# Variants of a minibinder against D-xylose reductase

The target was D-xylose reductase [NAD(P)H] from Ascomycota.

Target sequence: MPSLSLADTLPLPNSSVRIPRLGFGVYQSSPSVCVQSCLAALQVGYRHIDTAQFYRNEAQVGEAVKKSGLARSEVFVTTKILSPGGSIEKSYQKCIDSVEKIDSGGYVDLFLIHSPNAGGKARKEMWLALEKLYEEGKAKSIGVSNYGVGHIEEMKSYAKVWPPHVNQIELHPWCQQRTITSYCQKQGIIIEAYSPLVRNYKANDPALVSLAKKYNKSTAQILIRYCLQKDWVPLPKSDNPERIKQNADVYGFEISAEDVGTLDSLDQGDAGAIVQAVSNEYIISDSH

Starting binder sequence: MKEKIKEFFEKAKEELKNVKDVDVEEFQDKVVKEFEEKFGGESPFDSPFMYEFMDAMAEHLGQ

All structures and binding effects described here were predicted by computation rather than measured.

1. V24Q greatly reduced predicted binding. In the starting binder, which served as the first template, Val24 of helix 2 only grazed target Leu82 and Ser83. With glutamine there, the binder could not be placed on the target reliably, so no contacts were available to explain the loss.

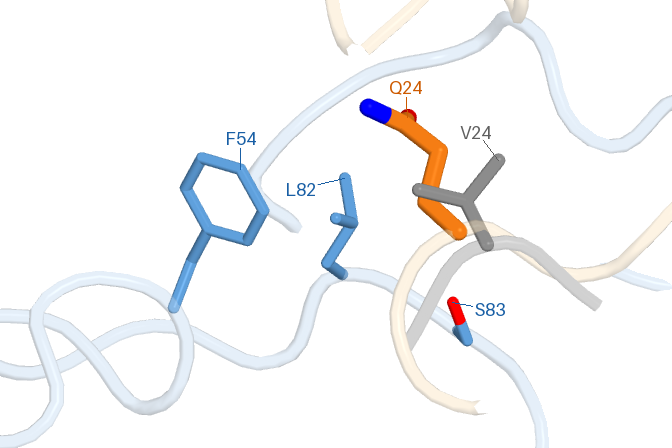
V24Q, with the old side chain in gray, the new one in orange and target Phe54, Leu82 and Ser83 in blue. Only one of the repeated predictions is pictured each time, with dashes for its possible hydrogen bonds; the text counts only contacts that most of the models share.

2. D21M made the modelled interaction much stronger. Asp21, in helix 2, had made only marginal contact with target Ser83, Asn117 and Ala118, whereas methionine packed against Leu82, Asn117 and Ala118. A longer, uncharged side chain probably suited this partly nonpolar loop surface better than a carboxylate. The backbones of binder Tyr51 and Met54 also gained hydrogen bonds to target Gln28 and Tyr27, respectively. This design became the template.

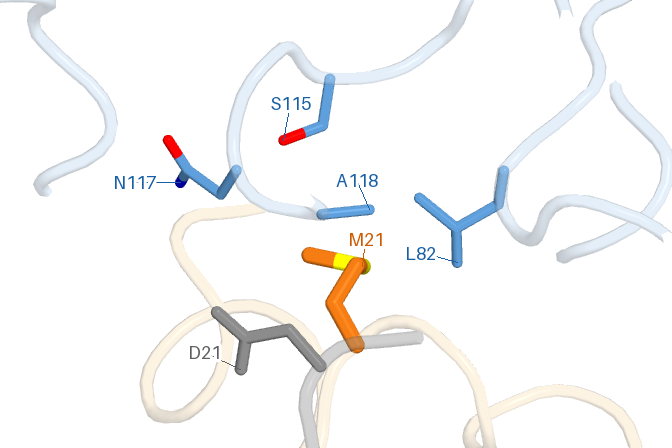
D21M with target Leu82, Ser115, Asn117 and Ala118.

3. With M54Y, predicted affinity decreased. Met54, in helix 3, had rested against target Tyr27 and Tyr55 and hydrogen-bonded to Tyr27 through its backbone. Tyrosine kept the Tyr55 contact but left Tyr27, instead packing against target Phe54 and bonding to that residue's backbone. Binder Glu25 and Tyr51 lost packing against target Ser83 and Ser30, respectively, suggesting that the rigid ring shifted the fit. Methionine was retained.

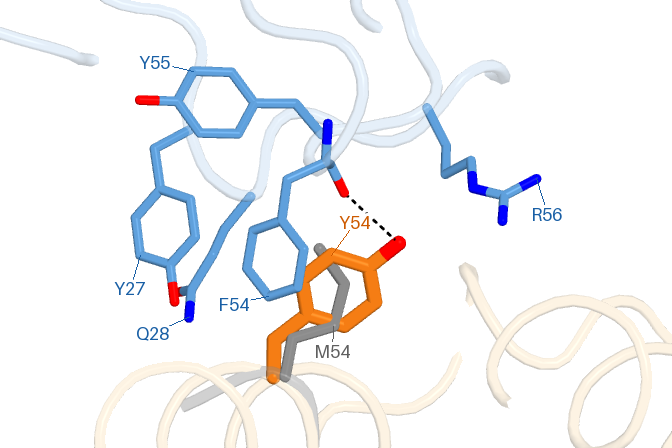
M54Y among target Tyr27, Gln28, Phe54, Tyr55 and Arg56.

4. Y51R left predicted binding essentially unchanged. At this helix 3 position, arginine preserved tyrosine's packing and backbone hydrogen bond with target Gln28, but not its contact with Ser30. Gains elsewhere may have compensated: binder Asp46 hydrogen-bonded to target Ser30 and Ser32, and binder Met54 reached target Gln28. The mutation was not carried forward.

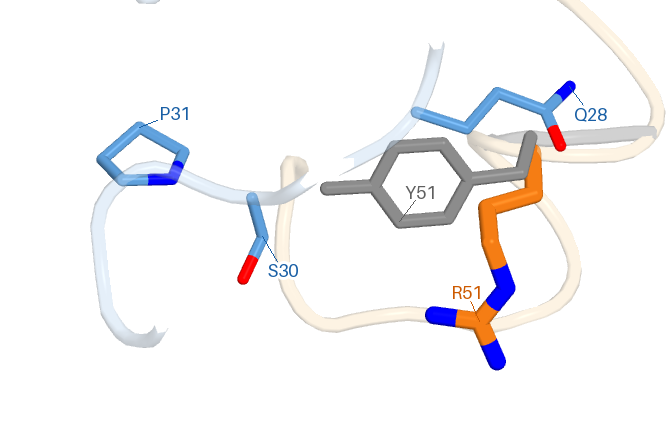
Y51R beside target Gln28, Ser30 and Pro31.

5. Predicted affinity increased with V24A. Like valine, alanine scarcely contacted target Leu82 and Ser83, so its own contacts did not explain the gain. Elsewhere, binder Met54 gained packing against target Phe54 while losing its bond to Tyr27, and the backbone of binder Gly62 bonded to target Asn117. Together with V24Q, this suggested that a small side chain let helix 2 settle more favorably. Ala24 entered the template.

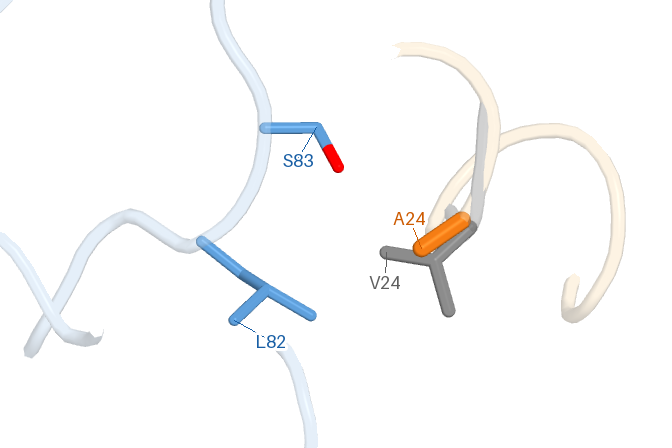
V24A with target Leu82 and Ser83.

6. L61Y was predicted to be very harmful. Leucine and tyrosine, near the end of helix 3, both made a backbone hydrogen bond to target Asn117, so local contacts did not account for the effect. The backbone of binder Tyr51 lost its bond to target Gln28, perhaps because accommodating the larger ring disturbed the helix. The template kept Leu61.

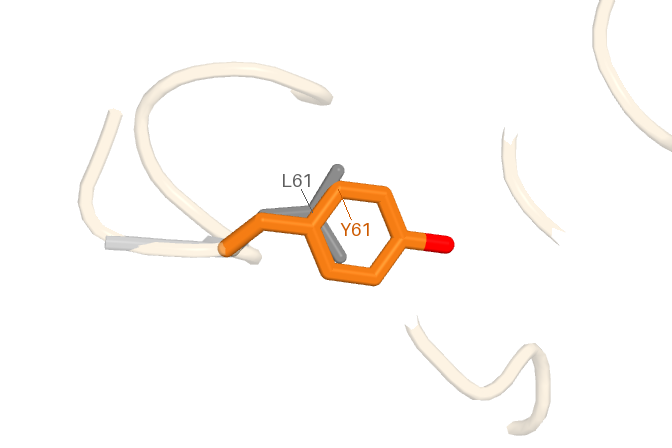
L61Y, with no target residue near enough to be drawn.

7. The modelled interaction became much weaker with F45R. Phe45, in a binder loop, had lain against target Pro31 and Arg56. Arginine maintained both contacts but brought a positive charge close to Arg56, making repulsion a plausible cause. Binder Gln28 also lost its packing against target Phe54 and its hydrogen bond to Arg56, and the backbone of binder Glu25 lost its bond to target Ser83. New hydrogen bonds to target Ser30 and Tyr27 evidently did not compensate, and the design was set aside.

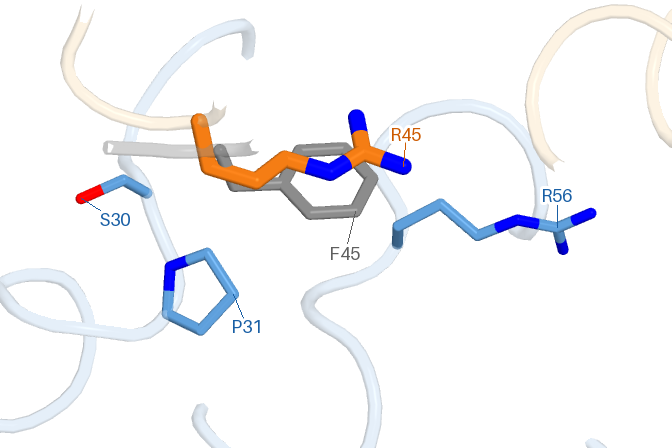
F45R next to target Ser30, Pro31 and Arg56.

8. Y51D reduced predicted binding. Aspartate retained the packing and backbone hydrogen bond with target Gln28 and lost the Ser30 contact, while binder Met54 gained packing against target Tyr27. Arginine had given up Ser30 without predicted cost, so that loss alone was an insufficient explanation. The short, acidic side chain may have been less suitable, or the absence of compensating bonds from binder Asp46 may have mattered. Tyr51 stayed.

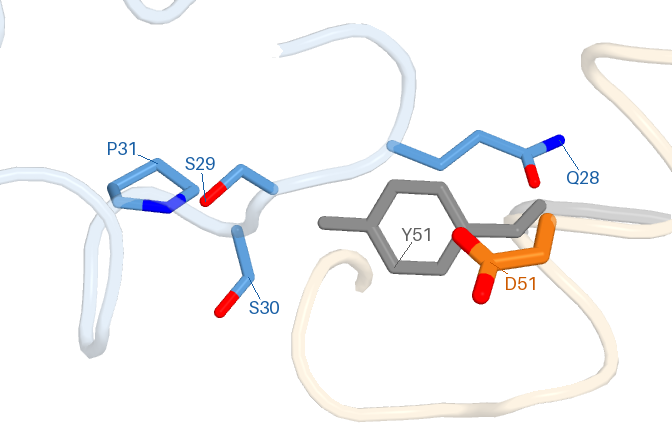
Y51D with target Gln28, Ser29, Ser30 and Pro31.

9. D29N was predicted to be harmless, with no clear benefit. The salt bridge from Asp29, in helix 2, to target Arg56 became a hydrogen bond, and the backbone of binder Glu25 lost a bond to the same arginine. The negative charge thus appeared dispensable. The template was left as it was.

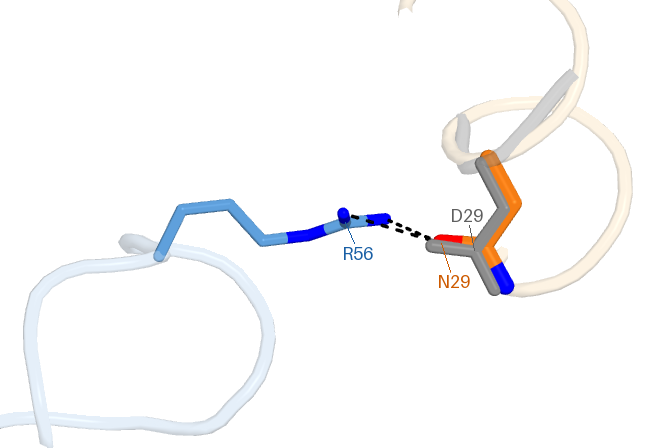
D29N beside target Arg56.

10. Predicted affinity decreased sharply with Q28K. Binder Gln28, in helix 2, had packed against target Phe54 and Arg56 and hydrogen-bonded to both the Phe54 backbone and Arg56. Lysine preserved all but the bond to Arg56. Unlike an amide, its ammonium group cannot accept a hydrogen bond, and it probably repelled the nearby arginine. Backbone bonds from binder Glu25 to target Arg56 and from binder Tyr51 to target Gln28 also disappeared. Glutamine was kept.

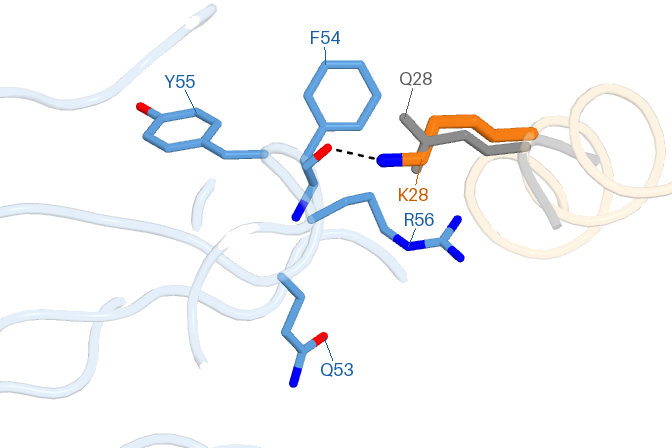
Q28K among target Gln53, Phe54, Tyr55 and Arg56.

11. Q63I improved predicted binding. The binder's C-terminal glutamine had made no persistent contact, whereas isoleucine packed against target Phe54 and His114, plausibly burying nonpolar surface against their rings. Binder Ala24 and Ala58 also gained packing against target Leu82 and Phe54, respectively. These gains apparently outweighed losing the salt bridge between binder Asp55 and target Arg199 and the bond between binder Gly62 and target Asn117. This design became the template.

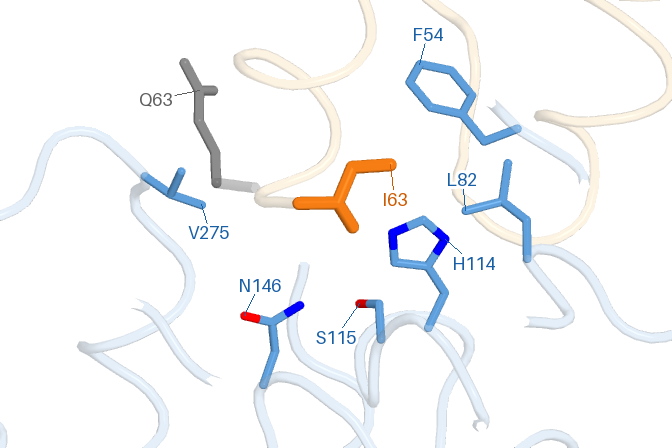
Q63I, with the old binder superimposed on the new pose, near target Phe54, Leu82, His114, Ser115, Asn146 and Val275.

12. L61N weakened the modelled interaction. The backbone at this position kept its hydrogen bond to target Asn117 and added one to Ser115. Binder Glu25 and Ile63 gained packing, while binder Ala24 lost its packing against target Leu82. These mixed changes offered no clear explanation, although asparagine's lower hydrophobicity and helix propensity may have contributed. Leucine was retained.

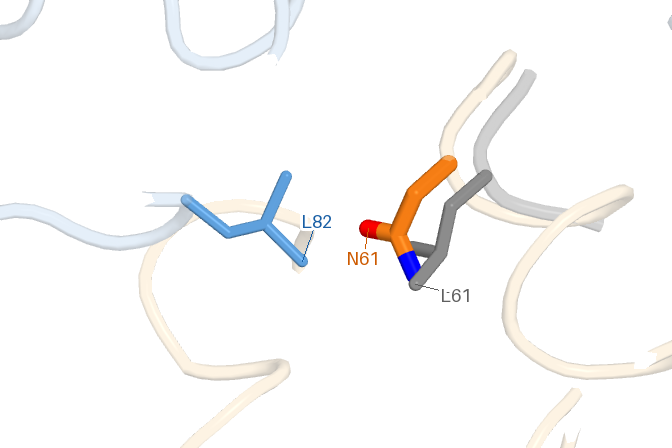
L61N with target Leu82.

13. Predicted binding was about the same with F45L. Leucine covered target Pro31 and Arg56 as phenylalanine had, and binder Val32 gained contact with Arg56. Set against F45R, this suggested that the site favored a nonpolar side chain without requiring an aromatic one. The mutation was not adopted.

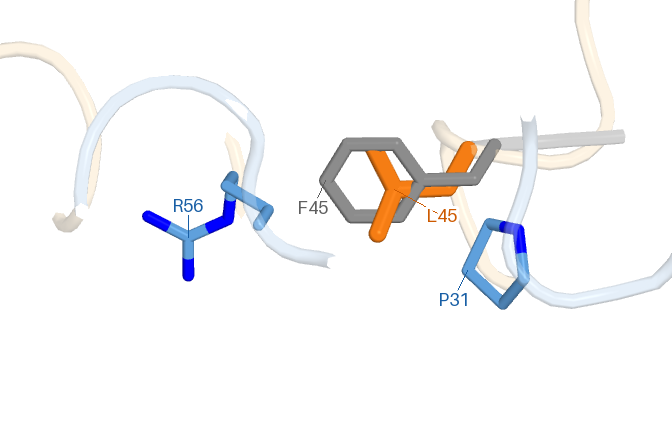
F45L next to target Pro31 and Arg56.

14. D29R had no appreciable effect on predicted affinity. The salt bridge to target Arg56 gave way to a close pair of positive charges, while binder Asp55 regained its salt bridge with target Arg199 and binder Ile63 reached target Ser115. Those gains may have offset some repulsion, but D29N likewise implied that charge mattered little here. The template kept Asp29.

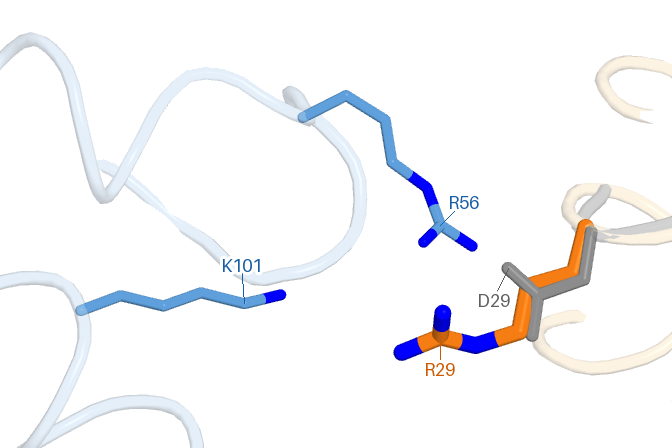
D29R with target Arg56 and Lys101.

The best design was that of paragraph 11, which combined D21M, V24A and Q63I. Its interface was modelled with confidence, and its predicted binding was greatly improved over the start.

Final binder sequence: MKEKIKEFFEKAKEELKNVKMVDAEEFQDKVVKEFEEKFGGESPFDSPFMYEFMDAMAEHLGI

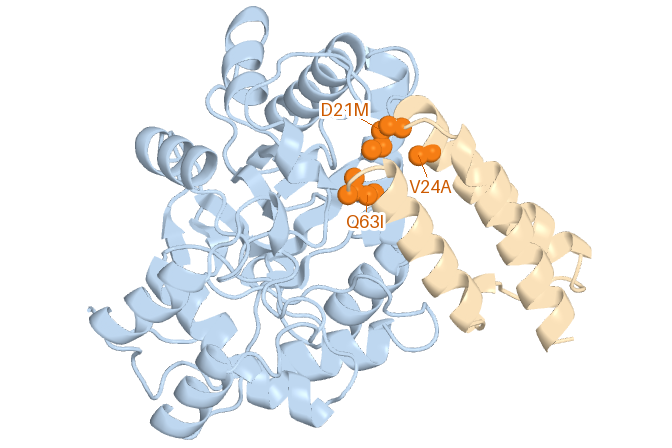
The final complex, with the target in pale blue, the binder in pale orange and side chains differing from the start as orange spheres.

Overall, the predictions favored nonpolar side chains at three binder sites: methionine at 21 against target Leu82, Asn117 and Ala118, isoleucine at 63 against target Phe54 and His114, and phenylalanine or leucine at 45 against target Pro31 and Arg56. They also favored glutamine at binder position 28, bridging target Phe54 and Arg56, a small residue at 24, methionine at 54 and leucine at 61. Position 51 accepted tyrosine or arginine, and position 29 accepted acidic, neutral or basic side chains. Binder Val22, Glu25, Asp55, Met57 and Ala58 completed the interface but were not varied. The predictions argued against positive charge near target Arg56 at binder positions 28 and 45, and against glutamine at 24, aspartate at 51, tyrosine at 54, and tyrosine or asparagine at 61.